# Substitutions in a nanobody against a HEPN domain-containing protein

The target was a HEPN domain-containing protein from Longimicrobium sp.

Target sequence: MAFDPERWLDVAEICCSTIPGVSREALLRTALNRAYYAALLALKQRIEAVQGVGAVPAWRTHDAIKQAIRMGGDSFEEIRKDLETLRKAREQADYVLSTEDLQRDSVHLSVTRSRRLIRNRIKALPEAEFRRLRVPRG

Starting nanobody (numbered sequentially, not by an antibody scheme): EVQLVESGGGLVQPGGSLRLSCAASGGTISEDVIGWFRQAPGKEREFVAAIDASDDTRAYADSVKGRFTISADNSKNTAYLQMNSLKPEDTAVYYCAKQDSDPKLDWGQGTLVTVSS

Predicted structure:
């Protein structure tokens, strides 16, 4: 049995709530981080299910998947678009220390986007599309 | 330039229903996530509901689950919020917002909902 990356969205949803004693902004930033990595790891799961465990290098997961789907053709176009939108939100949440109201309001929409991406694009794409991807190993 | 225009707000008694509309122009909603937010006087804006217009994936704030339903009609380029079993606590200005490939949100101007006996 393997961990289901979609479970990171359950954590993201909890972080959308107020938790006593925990910074509201830290929770929202965590939700955006988890929304991105849930989708990224769902892609890893699909690739490794057909190419084997370790096909996506653990230390380079983001870069390896980004490069692979960039070369995956039209079948991956909508996956690339959604993943890039989530990546931008995650980068703001992780690295930009200034407080912005936009991050708070966008969290729910980003979590919704990630769940749609996982369920209706990543999980719906035929196995053959993941089998043909060329994943950089180095 | 995407523009979002909310409509359908008004005065309603507790227990009543309203349907809000969010009509988009200058762009389509079919590939976007659309959300409804609300802001009561003196309070921070809060999330109400979201829908992915492409596949009907939906999310709701706990305070509205079971009472509100978000939907989208891509042929009319419009998202809807059906609000049932309204309570005085639902009184707020309701805003729709859209997230495209840039995570920044595009906002409507809002529509007032007043729930009062």
């Amino acid at each position: 049995m393997a961990f289901d990356p979609e479970r990171w969205l359950d954590v993201a949803e909890i972080c959308c709530s107020t938790i006593p004693g925990v910074s509201r902004e830290a929770l929202l930033r965590t939700a955006l981080n988890r929304a991105y990595y849930a989708a990224l790891l769902a892609l890893k799961q699909r690739i490794e299910a057909v190419q084997g465990v370790g096909a996506v290098p653990a230390w380079r997961t983001h870069d390896a998947i980004k490069q692979a789907i960039r070369m995956g053709g039209d079948s991956f176009e909508e996956i690339r678009k959604d993943l890039e939108t989530l990546r931008k939100a995650r980068e703001q949440a992780d690295y930009v220390l200034s407080t912005e109201d936009l991050q708070r309001d966008s969290v729910h929409l980003s979590v919704t986007r990630s769940r749609r991406l996982i369920r209706n694009r990543i999980k719906a794409l035929p196995e053959a599309e993941f089998r043909r991807l060329r994943v950089p190993r180095g | 330039e995407v523009q979002l225009v909310e409509s359908g707000g008004g005065l309603v008694q507790p227990g009543g229903s309203l349907r809000l509309s969010c009509a988009a122009s200058g762009g389509t909603i079919s590939e976007d996530v659309i959300g409804w937010f609300r802001q009561a006087p003196g309070k921070e804006r809060e999330f109400v509901a979201a829908i992915d217009a492409s596949d009907d994936t939906r999310a709701y704030a706990d305070s509205v689950k079971g009472r509100f339903t978000i939907s989208a009609d891509n042929s009319k380029n419009t998202a809807y919020l059906q609000m049932n079993s309204l309570k005085p606590e639902d009184t707020a200005v309701y805003y729709c917002a859209k997230q495209d490939s840039d995570p920044k949100l595009d906002w409507g101007q809002g529509t007032l909902v007043t729930v009062s006996s």

All structures and binding changes were computed predictions, not measurements.

## 1. I34V+S101Q

The I34V+S101Q mutant was predicted to bind about as well as the starting design, which remained the template. In CDR1, Val34 only grazed target Leu109, as isoleucine had. In CDR3, Gln101 kept serine's backbone hydrogen bond to target Thr85 and added packing against Lys81, with no evident net benefit.

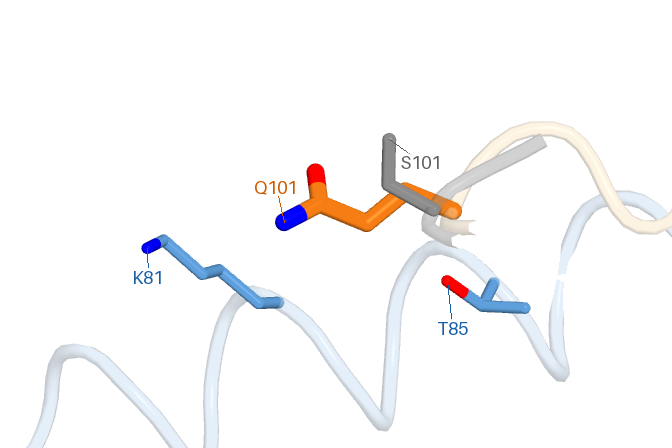
S101Q beside target Lys81 and Thr85, with the old side chain gray, the new one orange and target residues blue. Here and below, any dashes link polar atoms that lie close in one sampled model; some don't hold up in repeat predictions, and the text doesn't count them.

## 2. A59V+D100Y

For predicted binding, A59V+D100Y was harmful. Binder position 59 in CDR2 still just brushed target Thr112, while Tyr100 in CDR3 lost aspartate's marginal contact with target Arg113. Binder Asp32 gained a salt bridge to that arginine, and binder Pro103 left target Lys88. These small shifts did not clearly explain the decline.

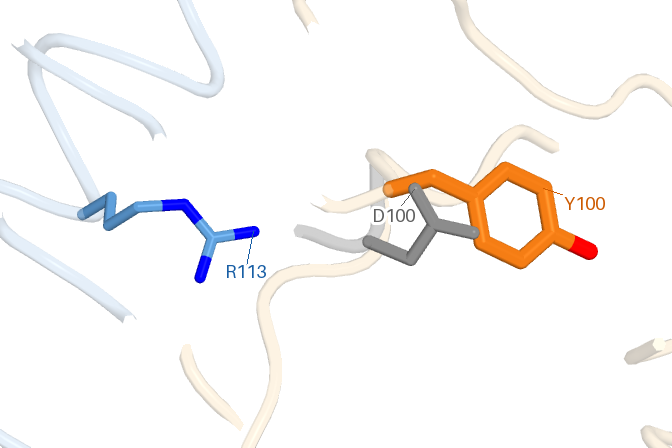
D100Y near target Arg113.

## 3. Q99I

For Q99I, binding was expected to fall. Gln99 in the binder's CDR3 had packed against target Leu109 and hydrogen-bonded through its side chain to Ser110 and Arg113. Isoleucine preserved the packing and a backbone bond to Arg113, but its side chain has no polar group, and the missing hydrogen bonds probably accounted for the loss.

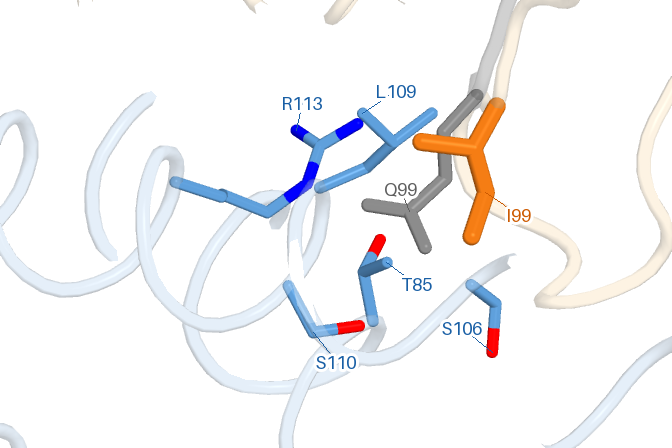
Q99I among target Leu109, Ser110 and Arg113.

## 4. S101T

After S101T, the modelled affinity was about the same. Like glutamine earlier, threonine retained the backbone hydrogen bond to target Thr85 and added packing against Lys81. A bond made through the main chain may explain why this position tolerated different polar side chains.

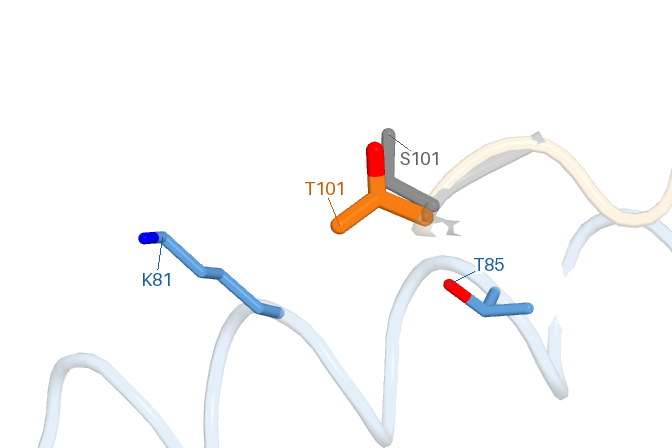
S101T with target Lys81 and Thr85.

## 5. T57E+P103G

The binder bearing T57E+P103G was predicted to stick to the target better than the template, and replaced it. In CDR2, Thr57 had only skimmed an arginine-rich helical stretch of the target. The longer, negatively charged glutamate lay against target Arg115 and Arg116 and formed a salt bridge with Arg119.

In CDR3, Gly103 exchanged proline's packing against target Thr85, Lys88 and Ala89 for a backbone hydrogen bond to Ser106. Binder Asp32 also paired with target Arg113. Either substitution, or both, could have produced the gain.

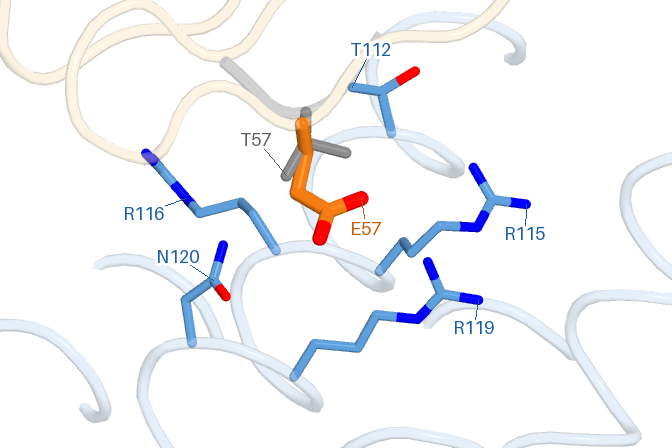
T57E alongside target Arg115, Arg116 and Arg119.

## 6. K98F+D102Y

Next came K98F+D102Y, which greatly worsened predicted binding. Binder position 98 had no stable target contact before or after, whereas Tyr102 replaced aspartate's salt bridge to target Lys88 with packing. Binder Glu31, Ser101 and Gly103 lost backbone hydrogen bonds to the target. The aromatic pair may have reshaped CDR3, although their separate effects were unknown.

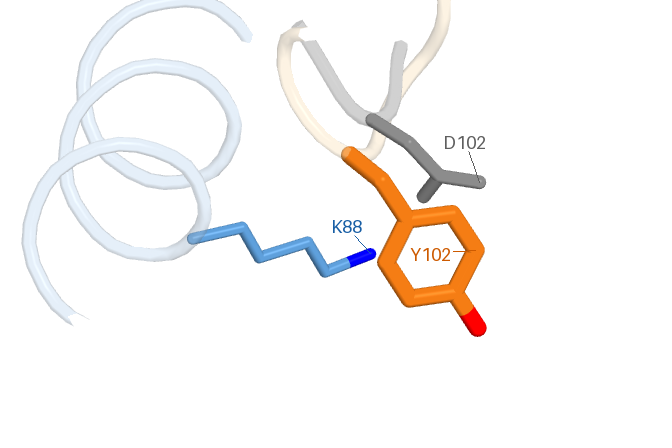
D102Y next to target Lys88.

## 7. G103D+L105S

The G103D+L105S mutant was expected to bind far less avidly than the template. Binder Gly103 had hydrogen-bonded to target Ser106, and binder Leu105 had rested against target Asp105, Ser106 and Leu109. The variant could not be placed reliably on the target, so its contacts were unknown. Losing glycine's backbone freedom or leucine's hydrophobic surface might have been responsible.

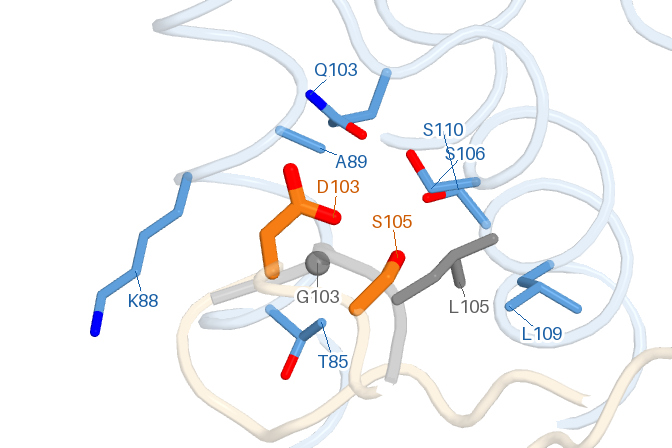
G103D+L105S with nearby target residues, including Gln103, Ser106 and Leu109.

## 8. G35L

For modelled binding, G35L was very harmful. Gly35 in the binder's CDR1 had been only just in contact with target Leu109, and with leucine no dependable binding arrangement emerged. There was plausibly too little room here for a large side chain.

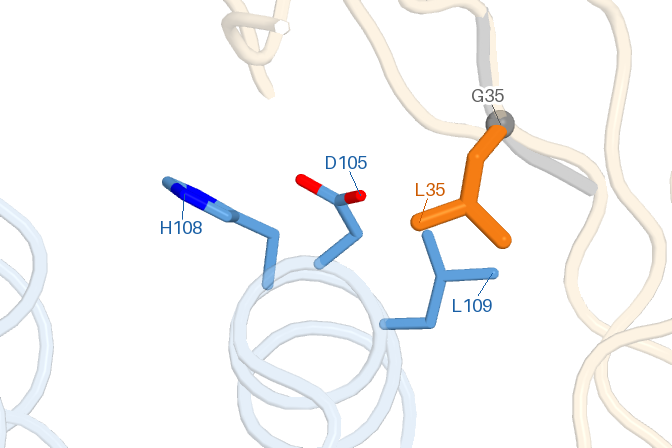
The G35L variant laid onto the earlier design's pose, with target Asp105, His108 and Leu109.

## 9. A97I

For A97I, binding was expected to fall sharply. Ala97, at the base of the binder's CDR3, had lightly touched target Leu109, whereas isoleucine pressed against target Asp105. Some contacts appeared elsewhere, but binder Glu31, Asp32 and Gly103 lost their polar links to target Arg116, Arg113 and Ser106, respectively. Branched, nonpolar bulk beside a carboxylate may have shifted the binder unfavorably.

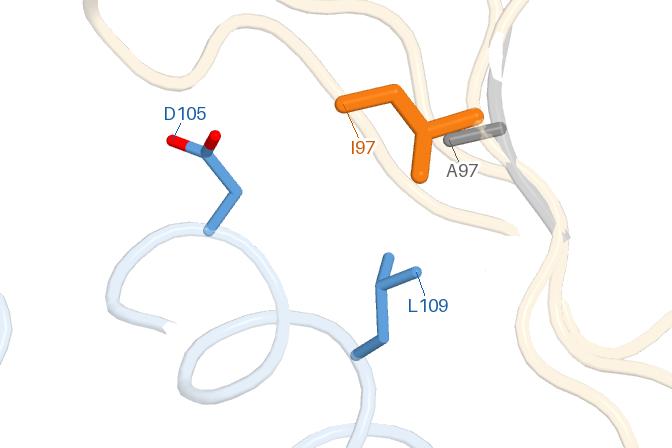
A97I near target Asp105 and Leu109.

## 10. L105Y

After L105Y, the computed affinity was much lower. Tyrosine kept leucine's packing against target Ser106 and Leu109, reached Gln103 and hydrogen-bonded to Ser106, but gave up target Asp105. Binder Glu31, Asp32 and Gly103 lost the same links as with A97I. The larger ring seemed to win local contacts at the expense of the overall fit.

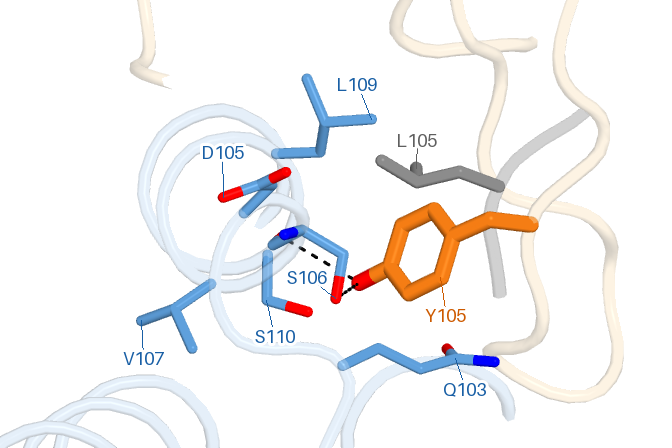
L105Y among target Gln103, Asp105, Ser106 and Leu109.

## 11. S54K

The binder bearing S54K was predicted to stick better than the template, and was carried forward. Ser54 in CDR2 had made only glancing contact with target Arg116 and Arg121. Lysine's long, positive side chain reached target Glu78 to form a salt bridge, which apparently outweighed any repulsion from nearby Arg121.

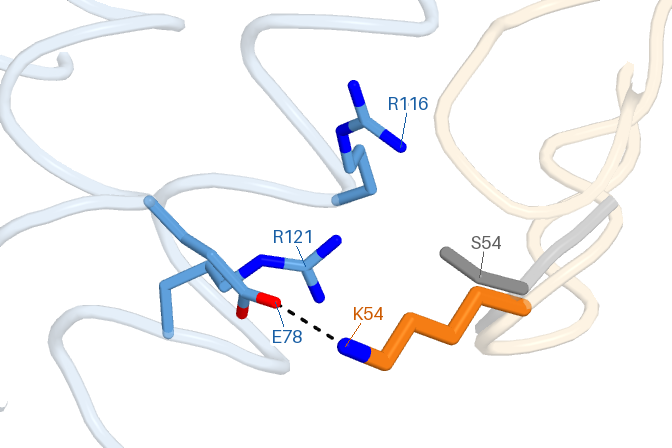
S54K with target Glu78, Arg116 and Arg121.

## 12. G35R+D55E

The next variant was G35R+D55E, which greatly weakened predicted binding and changed how the binder sat on the target. Binder Arg35 hydrogen-bonded to target Ser106, where glycine had only grazed Leu109. Binder Asp55 had contacted target Asn120 and Arg121, but glutamate instead paired with Arg116 and came near the like-charged Asp82. Crowding at binder position 35 would fit the G35L result, though D55E could also have contributed.

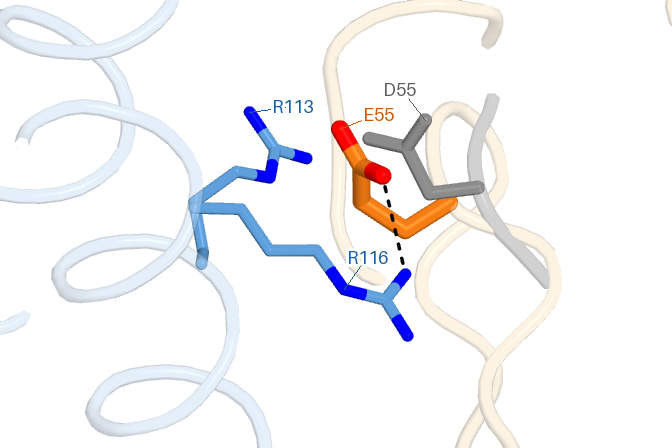
D55E near target Arg113 and Arg116, with the old binder laid onto the new pose.

## 13. V33S

The V33S mutant was expected to bind far less avidly than the template. Val33 in the binder's CDR1 had nestled against target Leu109, Thr112 and Arg113, along one face of a helix. The smaller, polar serine kept only Leu109. New contacts between binder Asp55 and target Arg116 did not compensate, suggesting that valine's hydrophobic packing was important.

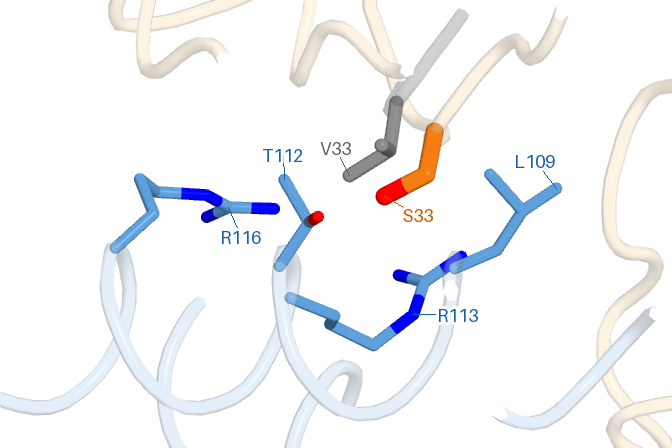
V33S facing target Leu109, Thr112 and Arg113.

## 14. Q99Y

For predicted binding, Q99Y was beneficial, and the variant became the template. Glutamine had packed only against target Leu109, while hydrogen-bonding to Ser106, Ser110 and Arg113. Tyrosine spread across all of these, kept a hydrogen bond to Ser110 and made a backbone bond to Arg113. Unlike isoleucine, it offered a broad surface with a polar tip, which likely suited this partly polar patch.

Binder Lys54 and Asp55 also gained contact with target Arg116, although binder Glu44 and Asp102 lost their salt bridges.

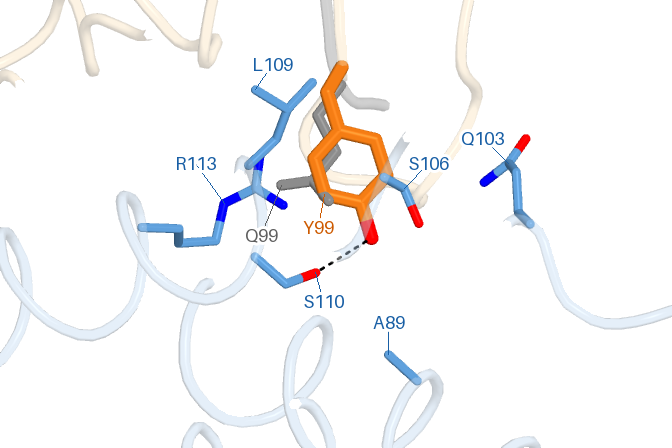
Q99Y among target Ser106, Leu109, Ser110 and Arg113.

## 15. D52V+L105Y

For D52V+L105Y, binding was expected to fall steeply. In CDR2, Val52 still touched target Arg116 but could not form aspartate's salt bridge. Binder Tyr105 lay against target Ser106 where leucine had met Asp105, and binder Tyr99 lost its hold on target Ser110. Because L105Y had already fared badly alone, the cost of D52V remained uncertain.

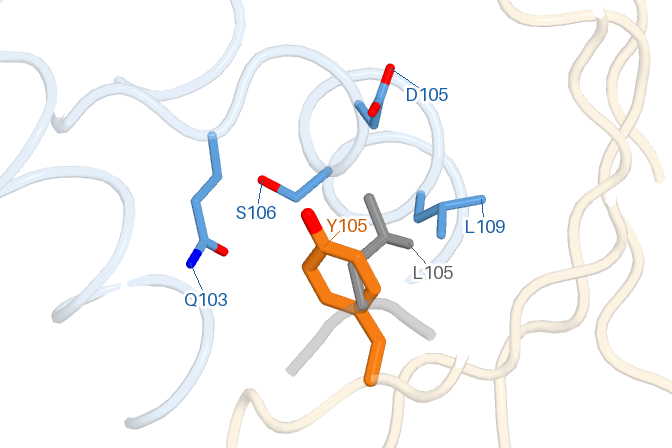
L105Y with target Gln103, Asp105, Ser106 and Leu109.

## 16. E57D

After E57D, the modelled affinity was much lower. Aspartate has glutamate's charge but is one methylene shorter, and it lost the salt bridge to target Arg119 while scarcely reaching Arg115 and Arg116. Binder Lys54, Asp55 and Tyr99 also lost contacts. Reach, as well as charge, appeared to matter here.

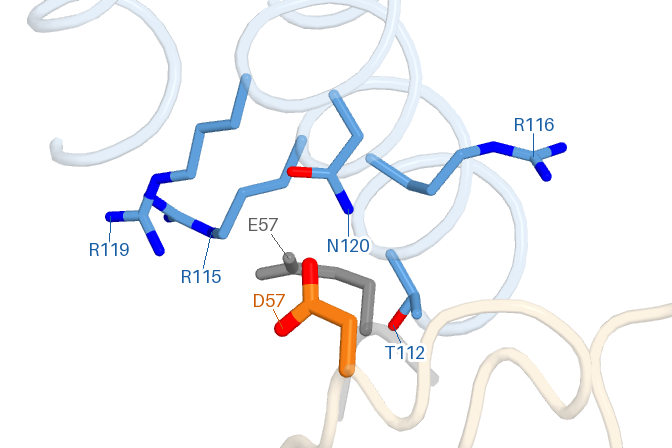
E57D alongside target Arg115, Arg116 and Arg119.

## The final design and what the predictions favored

The best design carried S54K+T57E+Q99Y+P103G. It was predicted to bind far better than the starting nanobody, with a confidently modelled interface.

Final sequence: EVQLVESGGGLVQPGGSLRLSCAASGGTISEDVIGWFRQAPGKEREFVAAIDAKDDERAYADSVKGRFTISADNSKNTAYLQMNSLKPEDTAVYYCAKYDSDGKLDWGQGTLVTVSS

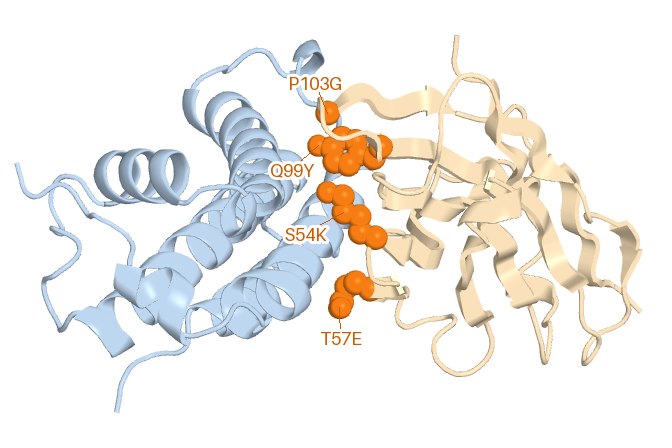
The final complex, with the target pale blue, the binder pale orange and side chains that differ from the start as orange spheres.

The predictions favored a binder that matched the changing chemistry along the target's helical stretch from Asp105 to Arg121. At the arginine-rich end, they favored acidic CDR2 residues: Asp52 and Asp55 against target Arg116, and a glutamate at 57 long enough to reach target Arg119. Binder Lys54 supplied the opposite charge for target Glu78 and Asp82.

Around target Leu109 and Arg113, they favored a compact hydrophobic valine at binder position 33 and a tyrosine at 99 that could both pack and hydrogen-bond. Near target Asp105 and His108, binder Leu105 worked alongside the framework's Phe37, Arg45, Phe47 and Trp107, though those framework residues were never varied. Binder Ser101 and Gly103 contributed backbone hydrogen bonds, and position 101 tolerated other polar residues.

The predictions argued against bulky side chains at binder positions 35 and 97, tyrosine at 105, serine at 33, isoleucine at 99 and a shorter acid at 57.